Side-chain swaps in a nanobody against a DUF6756 family protein

The starting design was a nanobody (VHH) with its three CDR loops set against strands and an adjoining helix of a DUF6756 family protein from Pseudomonadota. Nothing was measured experimentally; all structures and binding effects were computed.

Target: MEDLDGDDFKAELSIALNNCGLSDQQPGNRAELLEKIKSTFFDGNLRAWWTNFKVKPTILRYEDDSGYLHLAELAPSSARNVWFVVDEGSEEKFIFDAPIEAISEIIKECRFFEYYVVPKDFSWVLAENDHGDLLFVTGKTGAVPR

Starting nanobody: QLQLVETGGGLVKPGGSLRLSCVVSGFTIGNNLMAWVRQAPGKELEWVSSIIPVFERTYYEDSVKGRFTISTDNAKNTLYLQMSSLKPEDTAVYYCARTLQVTNPTEVDHWGQGTQVTVSS

Structure prediction before any mutation:
Amino acid sequence: MEDLDGDDFKAELSIALNNCGLSDQQPGNRAELLEKIKSTFFDGNLRAWWTNFKVKPTILRYEDDSGYLHLAELAPSSARNVWFVVDEGSEEKFIFDAPIEAISEIIKECRFFEYYVVPKDFSWVLAENDHGDLLFVTGKTGAVPR
Amino acid sequence: QLQLVETGGGLVKPGGSLRLSCVVSGFTIGNNLMAWVRQAPGKELEWVSSIIPVFERTYYEDSVKGRFTISTDNAKNTLYLQMSSLKPEDTAVYYCARTLQVTNPTEVDHWGQGTQVTVSS
């Protein structure tokens, strides 16, 4: 559903980022980063990337749609800063460099949006769908460490 | 046709060890949240341990921490539970499960047939 107050959402997001000490500016290579994430993990041309993963994702369900509070717990301990991709329902996705621990605080301060979390080496992606489930895949087929 | 087949149960004395195995067919274990759940005679299902192989994350209920180890061999599509320092209270049927939640057995979408573990003098 398109948000009639799209500029108000951008202002909410900017405030939330700034409250966490983070830049609300897009990186200069935004288009390259978004294309890399999309081409690594998803098929097709749909806005909602999470609807068409290249491989079947792991699905994690939490009570009361609280999955977003568990992101830092789930991620490998080596993932300090990640790409945080925000999709508020427009044709445009935003991408931010964020500590994984800050993402839950950012989400708390905003109305609902779909999002993706991707480490800097693009080795996995975590998404939240519109039902509050976390969806998760690795980019390396069959390569799960011992 | 999804199948989860548990083996490795048996009778052991207190303090003993067993290794449970669950061979999976019909889906890739490495891309799924997997769990061990147990049911003692006359009791409700109890979650034991879970693993998210792609994140290498493991979870244990309090009474088994330090005694049980969950693991996977993704090449063999097999889930394991290494049990040590077994107690009579661990007596139960142990089920391999594919689940959606870390700790809530009501979110299990596929069960194995179970394997009996009996800890007795």
């Amino acid at each position: 559903m398109e948000d009639l107050d799209g500029d108000d959402f951008k202002a909410e997001l900017s405030i939330a980022l700034n409250n966490c000490g983070l830049s609300d500016q897009q990186p200069g290579n935004r288009a390259e980063l978004l294309e890399k994430i999309k081409s690594t993990f998803f098929d097709g041309n749909l806005r909602a990337w999470w609807t068409n993963f290249k491989v079947k994702p792991t699905i994690l369900r939490y009570e009361d749609d609280s999955g977003y509070l568990h992101l830092a717990e789930l991620a490998p301990s080596s993932a300090r800063n990640v790409w945080f991709v925000v999709d508020e329902g427009s044709e445009e996705k935003f991408i931010f460099d964020a500590p994984i621990e800050a993402i839950s605080e950012i989400i708390k301060e905003c109305r609902f949006f779909e999002y993706y979390v991707v480490p800097k080496d693009f080795s996995w992606v975590l998404a939240e769908n519109d039902h509050g489930d976390l969806l998760f895949v690795t980019g390396k087929t069959g390569a799960v460490p011992r | 046709q999804l199948q989860l087949v548990e083996t490795g149960g048996g009778l052991v004395k207190p303090g003993g060890s067993l290794r449970l195995s669950c061979v999976v067919s019909g889906f890739t274990i490495g891309n799924n949240l997997m769990a061990w759940v147990r049911q003692a005679p006359g009791k409700e299902l109890e979650w034991v341990s879970s693993i998210i192989p792609v994140f290498e994350r493991t979870y244990y209920e309090d009474s088994v921490k330090g005694r049980f180890t969950i693991s996977t061999d993704n090449a063999k599509n097999t889930l394991y539970l290494q049990m040590s320092s077994l107690k009579p209270e661990d007596t139960a049927v142990y089920y391999c499960a594919r689940t959606l939640q870390v700790t809530n057995p009501t979110e299990v979408d596929h069960w194995g047939q179970g394997t009996q573990v009996t800890v007795s003098s």

Numbering runs sequentially along each chain, without an antibody scheme. In CDR1, the Asn31 backbone hydrogen-bonded to target Thr58, and Leu33 rested on target Leu60. In CDR2, Ile52 also met target Leu60, Val54 lay against target Phe136 and Thr138, and Phe55 sat among target Leu74, Pro76, Trp124, Leu126 and Phe136. Binder Arg57 hydrogen-bonded to the target backbone from Glu73 to Ala75, and binder Tyr59 to target Glu73.

In CDR3, Leu100 lay against target Ile59 and Arg61, pairing backbones with the latter. That arginine also touched binder Gln101 and formed a salt bridge with binder Glu107. Binder Arg98 sat near the like charge of target Lys56.

With Tyr59His, in CDR2, predicted binding suffered badly. The tyrosine had hydrogen-bonded to target Glu73, whereas the variant could not be placed reliably on the target. The shorter histidine may have been unable to reach the glutamate.

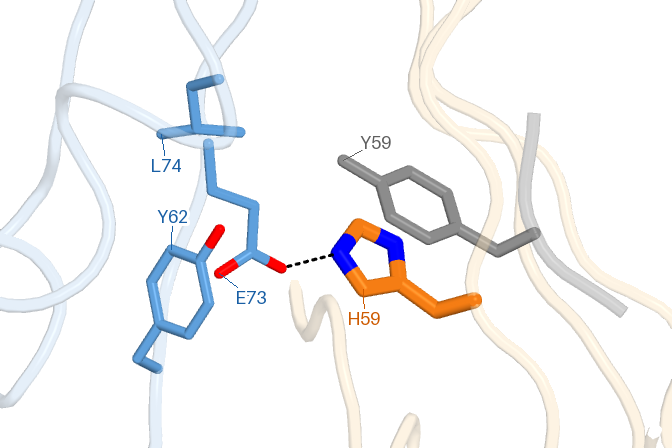
Tyr59His, with the old side chain in gray, the new one in orange, and target Tyr62, Glu73 and Leu74 in blue. Each close-up shows one of several predicted models, with close polar atoms joined by dashes; the text counts only contacts that most of the models share.

Relative to the parent sequence, still the starting design, Leu100Phe strengthened the modelled association. Phenylalanine kept the contacts with target Ile59 and Arg61 and the backbone bond, although binder Glu107 lost its salt bridge. A flat ring may cover the isoleucine and the long arginine side chain better than leucine does. This variant became the parent sequence.

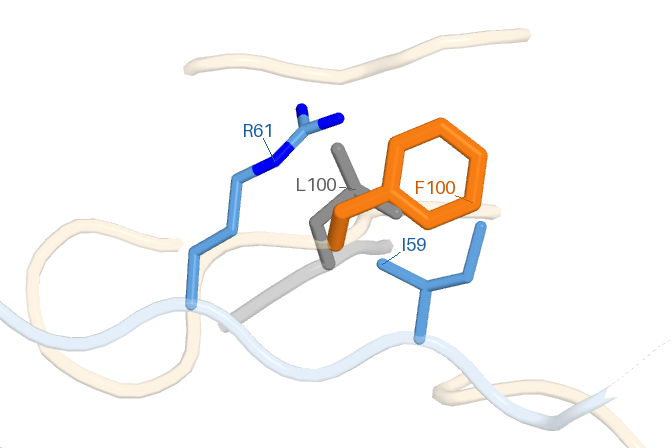
Leu100Phe beside target Ile59 and Arg61.

As a result of Leu33Pro, in CDR1, predicted affinity fell sharply. The side chain traded target Leu60 for Thr58, and binder Val102 lost a backbone bond it had been making to target Arg61. Proline restricts the backbone and lacks an amide hydrogen, so it may have distorted the binding face.

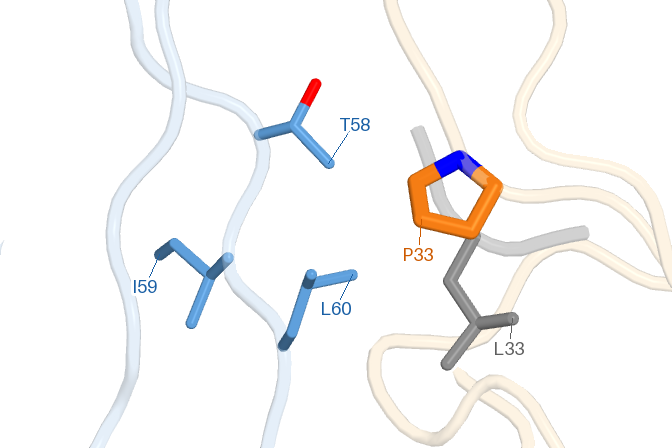
Leu33Pro with target Thr58, Ile59 and Leu60.

What Arg57Lys and Thr103Tyr produced together was weaker predicted binding. Lysine still bonded to the backbone of target Glu73 and added contact with Leu74. In CDR3, Thr103 had touched target Glu63 and bonded to its backbone, while tyrosine only grazed Glu73. The pose shifted: binder Asn31 gained a bond to target Thr138, but binder Val102 came away from target Leu60, Arg61 and Tyr62. The losses centred on CDR3, though neither swap was isolated.

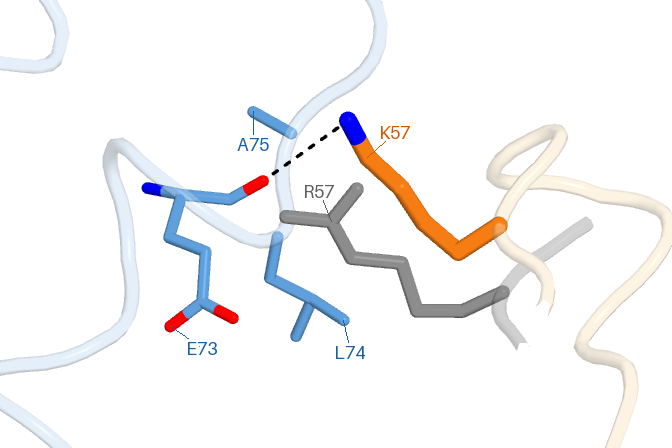
Arg57Lys near target Glu73, Leu74 and Ala75.

In the case of Phe100Leu with Thr103Ser, computed binding suffered. Leucine kept the ring's partners and the binder's Glu107 salt bridge returned, but serine did not hold target Glu63, and binder Val102 again let go of its contacts. This agreed with the earlier preference for Phe100, although serine may have shared the cost.

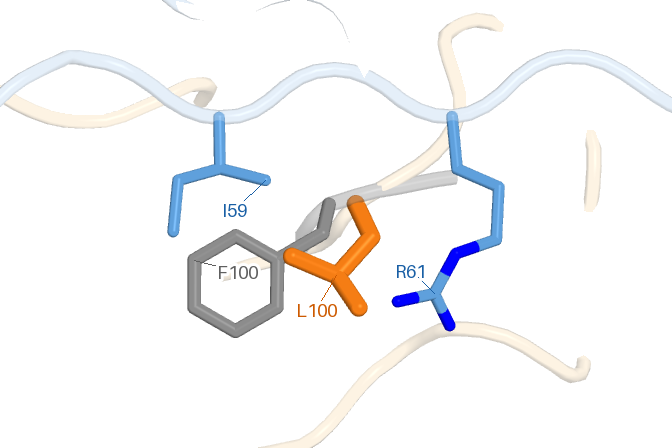
Phe100Leu against target Ile59 and Arg61.

Compared with the parent sequence, the CDR3 swaps Arg98Ser, Val102Gln and Thr103Ile weakened the predicted association. Position 98 had no stable partner before or after. In a shifted pose, glutamine only brushed target Leu60 and Arg61, while isoleucine took over valine's contacts with target Leu60 and Tyr62. Binder Phe100 lost target Ile59 and its backbone pairing, and binder Ile52 lost target Leu60. New contacts, including binder Thr28 on target Pro145, apparently did not compensate.

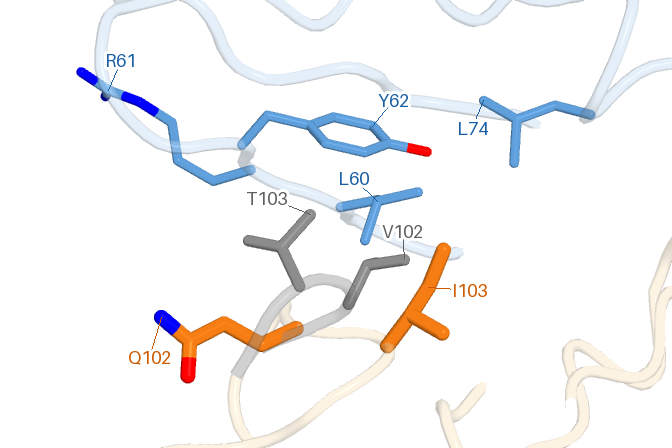
Thr103Ile and Val102Gln with target Leu60, Arg61, Tyr62 and Leu74, the old binder overlaid on the new pose.

Following Ile52Val, in CDR2, expected affinity decreased steeply. Both side chains lay against target Leu60, so the contacts did not explain why removing a single carbon cost so much.

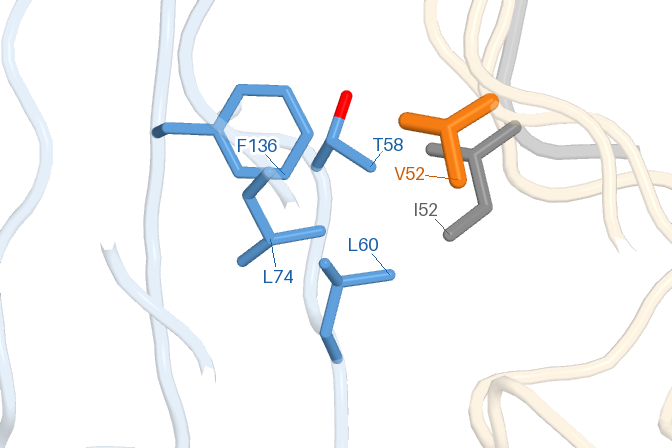
Ile52Val among target Thr58, Leu60, Leu74 and Phe136.

Arg57Gln with Phe100Trp produced far weaker predicted binding, and no dependable pose emerged. Arginine had bonded to the backbone of target Glu73, and phenylalanine had lain along target Ile59 and Arg61. The lost charge, the bulkier ring or both could have been responsible.

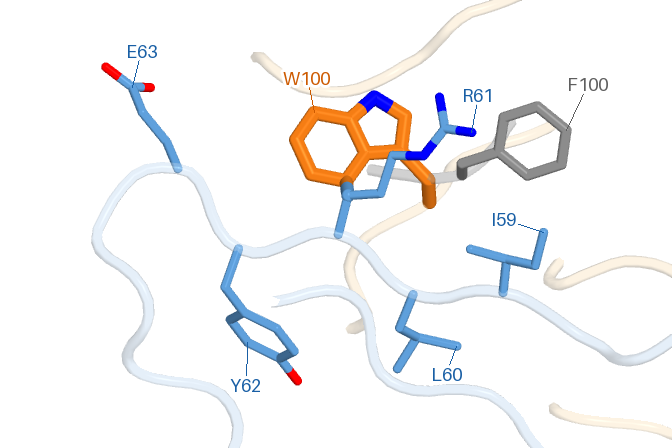
Phe100Trp beside the target stretch from Ile59 to Glu63.

As for Val54Phe, Val102Tyr and Thr103Leu, modelled binding suffered heavily. The old residues had met target Phe136, Leu60 through Tyr62, and Glu63, respectively, while the variant's placement was uncertain. Every swap added bulk, which made crowding a plausible cause.

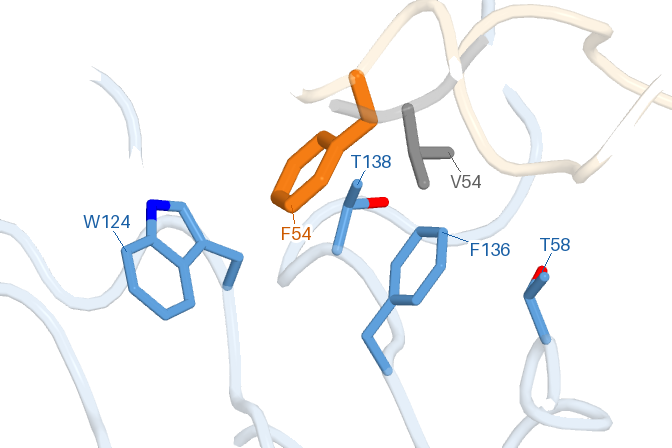
Val54Phe with target Thr58, Trp124, Phe136 and Thr138.

Relative to the parent sequence, Phe55Pro greatly weakened the computed association. The CDR2 ring had nestled among target Leu60, Leu74, Ala75, Pro76, Leu126 and Phe136, and without it no convincing complex formed. Proline probably could not fill this broad hydrophobic patch and may also have bent the loop.

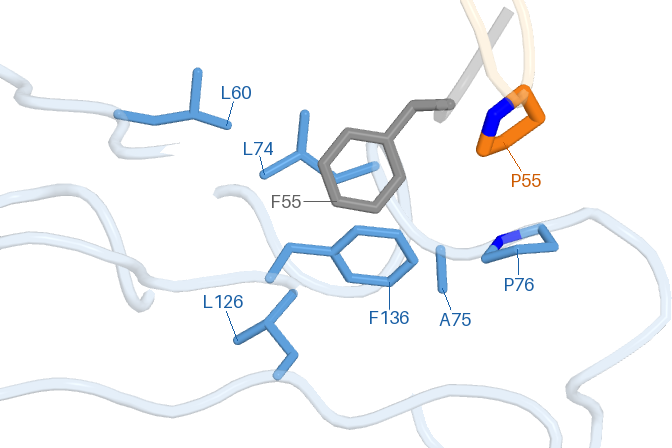
Phe55Pro overlaid on the earlier pose, with target Leu60, Leu74, Ala75, Pro76, Leu126 and Phe136.

As a result of Leu33Val, Arg57Lys and Asn104Ser, predicted affinity increased. Valine only skimmed target Thr58 through Leu60, and position 104 in CDR3 had no lasting contact either way. Lysine kept the bond to the target backbone at Glu73, added one at Ala75 and leaned on Leu74, a setting suited to its charged tip and nonpolar stem. Binder Tyr59 settled against target Glu73 and the Glu107 salt bridge returned, while binder Ile52 and Val102 lost contacts. No single swap could be credited, and all three entered the parent sequence.

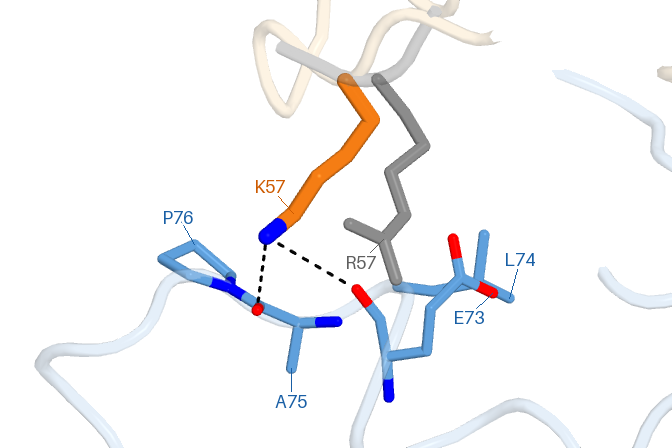
Arg57Lys alongside target Glu73, Leu74, Ala75 and Pro76.

What Phe100Glu, Gln101Ile and Glu107Asp produced was much weaker modelled binding, with no trustworthy placement. All three CDR3 positions had engaged target Arg61. Glutamate might seem a natural partner for that arginine, but it replaced a ring that also covered nonpolar target Ile59, and the shorter aspartate may have strained the salt bridge.

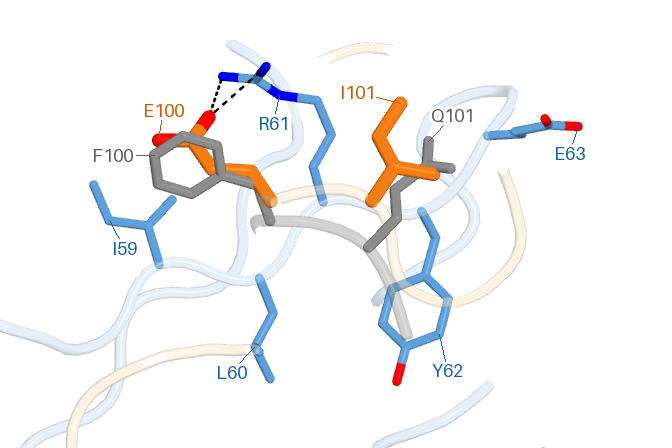
Phe100Glu and Gln101Ile beside target residues Ile59 to Glu63.

With Lys57Arg and Phe100Leu, both returns to starting residues, predicted binding suffered. Arginine bonded to the target backbone from Glu73 to Ala75 but gave up lysine's packing against Leu74, while leucine kept the ring's partners. Nonpolar coverage may have mattered more than added hydrogen bonding.

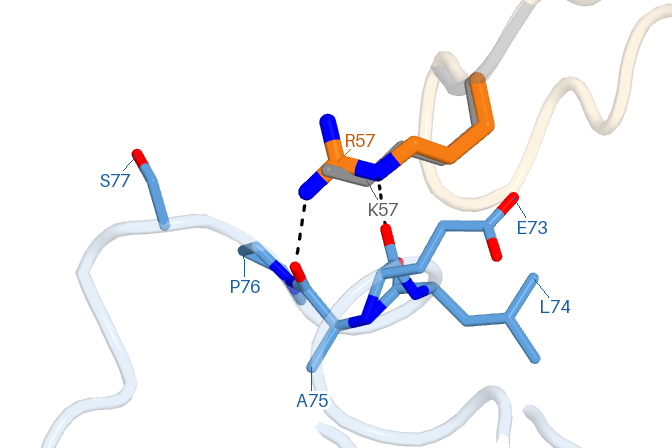
Lys57Arg along target residues Glu73 to Ser77.

Against the parent sequence, Phe55His with Lys57Met severely weakened the expected association. Histidine left target Leu74, Pro76 and Trp124 and hydrogen-bonded to Thr58 and Thr138. Methionine touched target Leu74 and Phe136 but could not donate lysine's hydrogen bonds. Binder Val54 and Tyr59 also lost contacts, suggesting that CDR2 had been unseated despite some gains elsewhere.

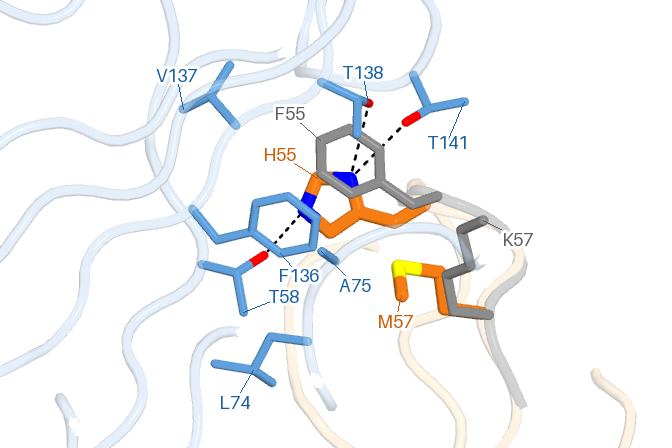
Phe55His and Lys57Met with target Thr58, Leu74, Phe136 and Thr138, the old binder overlaid on the new pose.

After Tyr59Leu and Phe100Met, computed affinity dropped a long way. Leucine, lacking a hydroxyl, lost target Glu73 and found no other stable partner. Methionine retained target Ile59 and the backbone bond but no longer lay against Arg61. Either missing aromatic residue could have contributed.

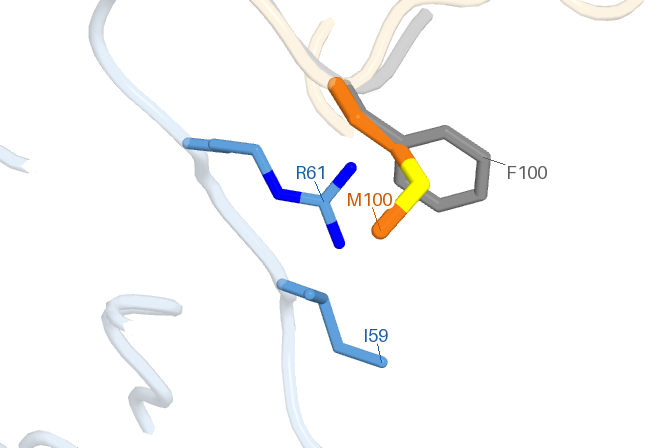
Phe100Met next to target Ile59 and Arg61.

What Val54Ala and Glu107Gly produced was tighter predicted binding. Alanine kept target Phe136 while releasing Val137 and Thr138, and glycine gave up the salt bridge to target Arg61. Meanwhile, binder Asn31 gained a bond to the backbone of target Lys56, and binder Phe55 reached target Leu126. A smaller residue at 54 may have let the neighbouring ring settle deeper, though the swaps were not separated. Both were carried forward.

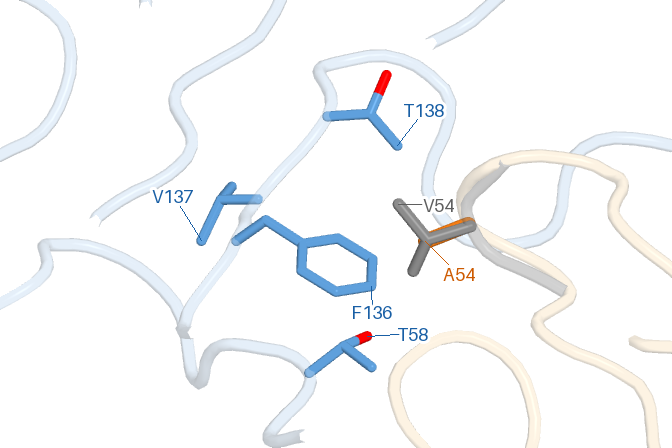
Val54Ala with target Thr58, Phe136, Val137 and Thr138.

In the case of Phe55His alone, modelled binding suffered greatly. Histidine bonded to the backbone of target Leu74 and kept Pro76 and Phe136, but lost Ala75, Trp124 and Leu126. Binder Tyr59 moved its bond to the backbone of target Glu73, and binder Lys57 slipped off target Leu74. A smaller, polar ring appeared to be a poor match for this patch.

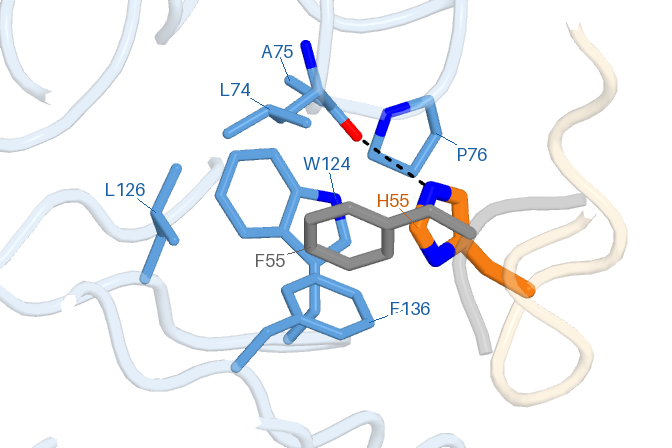
Phe55His among target Leu74, Ala75, Pro76, Trp124, Leu126 and Phe136.

The best design overall carried Leu33Val, Val54Ala, Arg57Lys, Leu100Phe, Asn104Ser and Glu107Gly. It was predicted to bind far better than the start, and its interface was modelled with confidence.

Final nanobody: QLQLVETGGGLVKPGGSLRLSCVVSGFTIGNNVMAWVRQAPGKELEWVSSIIPAFEKTYYEDSVKGRFTISTDNAKNTLYLQMSSLKPEDTAVYYCARTFQVTSPTGVDHWGQGTQVTVSS

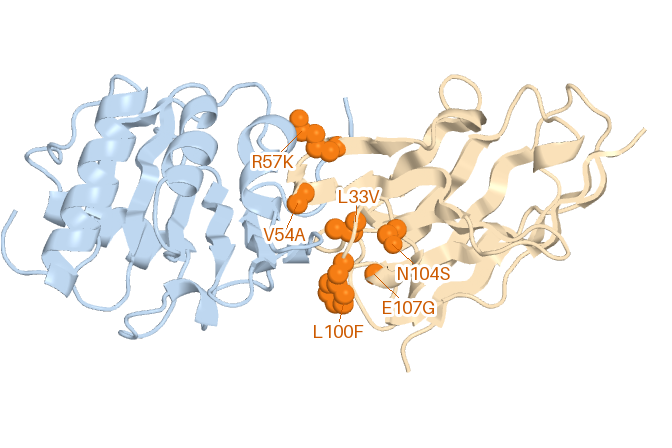
The whole final complex, with the target in pale blue, the binder in pale orange and side chains that differ from the start as orange spheres.

For this target, the predictions favored an aromatic anchor in each of two binder loops. Phe55 filled the hydrophobic patch around target Leu74, Pro76, Trp124, Leu126 and Phe136, while Phe100 covered target Ile59 and Arg61 and paired with the backbone there. They also favored isoleucine at binder position 52, against target Leu60, and tyrosine at 59, bonded to target Glu73. With less certainty, because the swaps came in groups, they favored lysine at binder position 57 to bond to the target backbone, small nonpolar residues at 33 and 54, and keeping Val102 and Thr103. The salt bridge from binder position 107 was dispensable.

On the binder, the predictions argued against proline at 33 or 55, histidine at 55 or 59, shortening Ile52, and combinations that added bulk at 102 and 103. New hydrogen bonds did not make up for lost packing in the target's hydrophobic patch.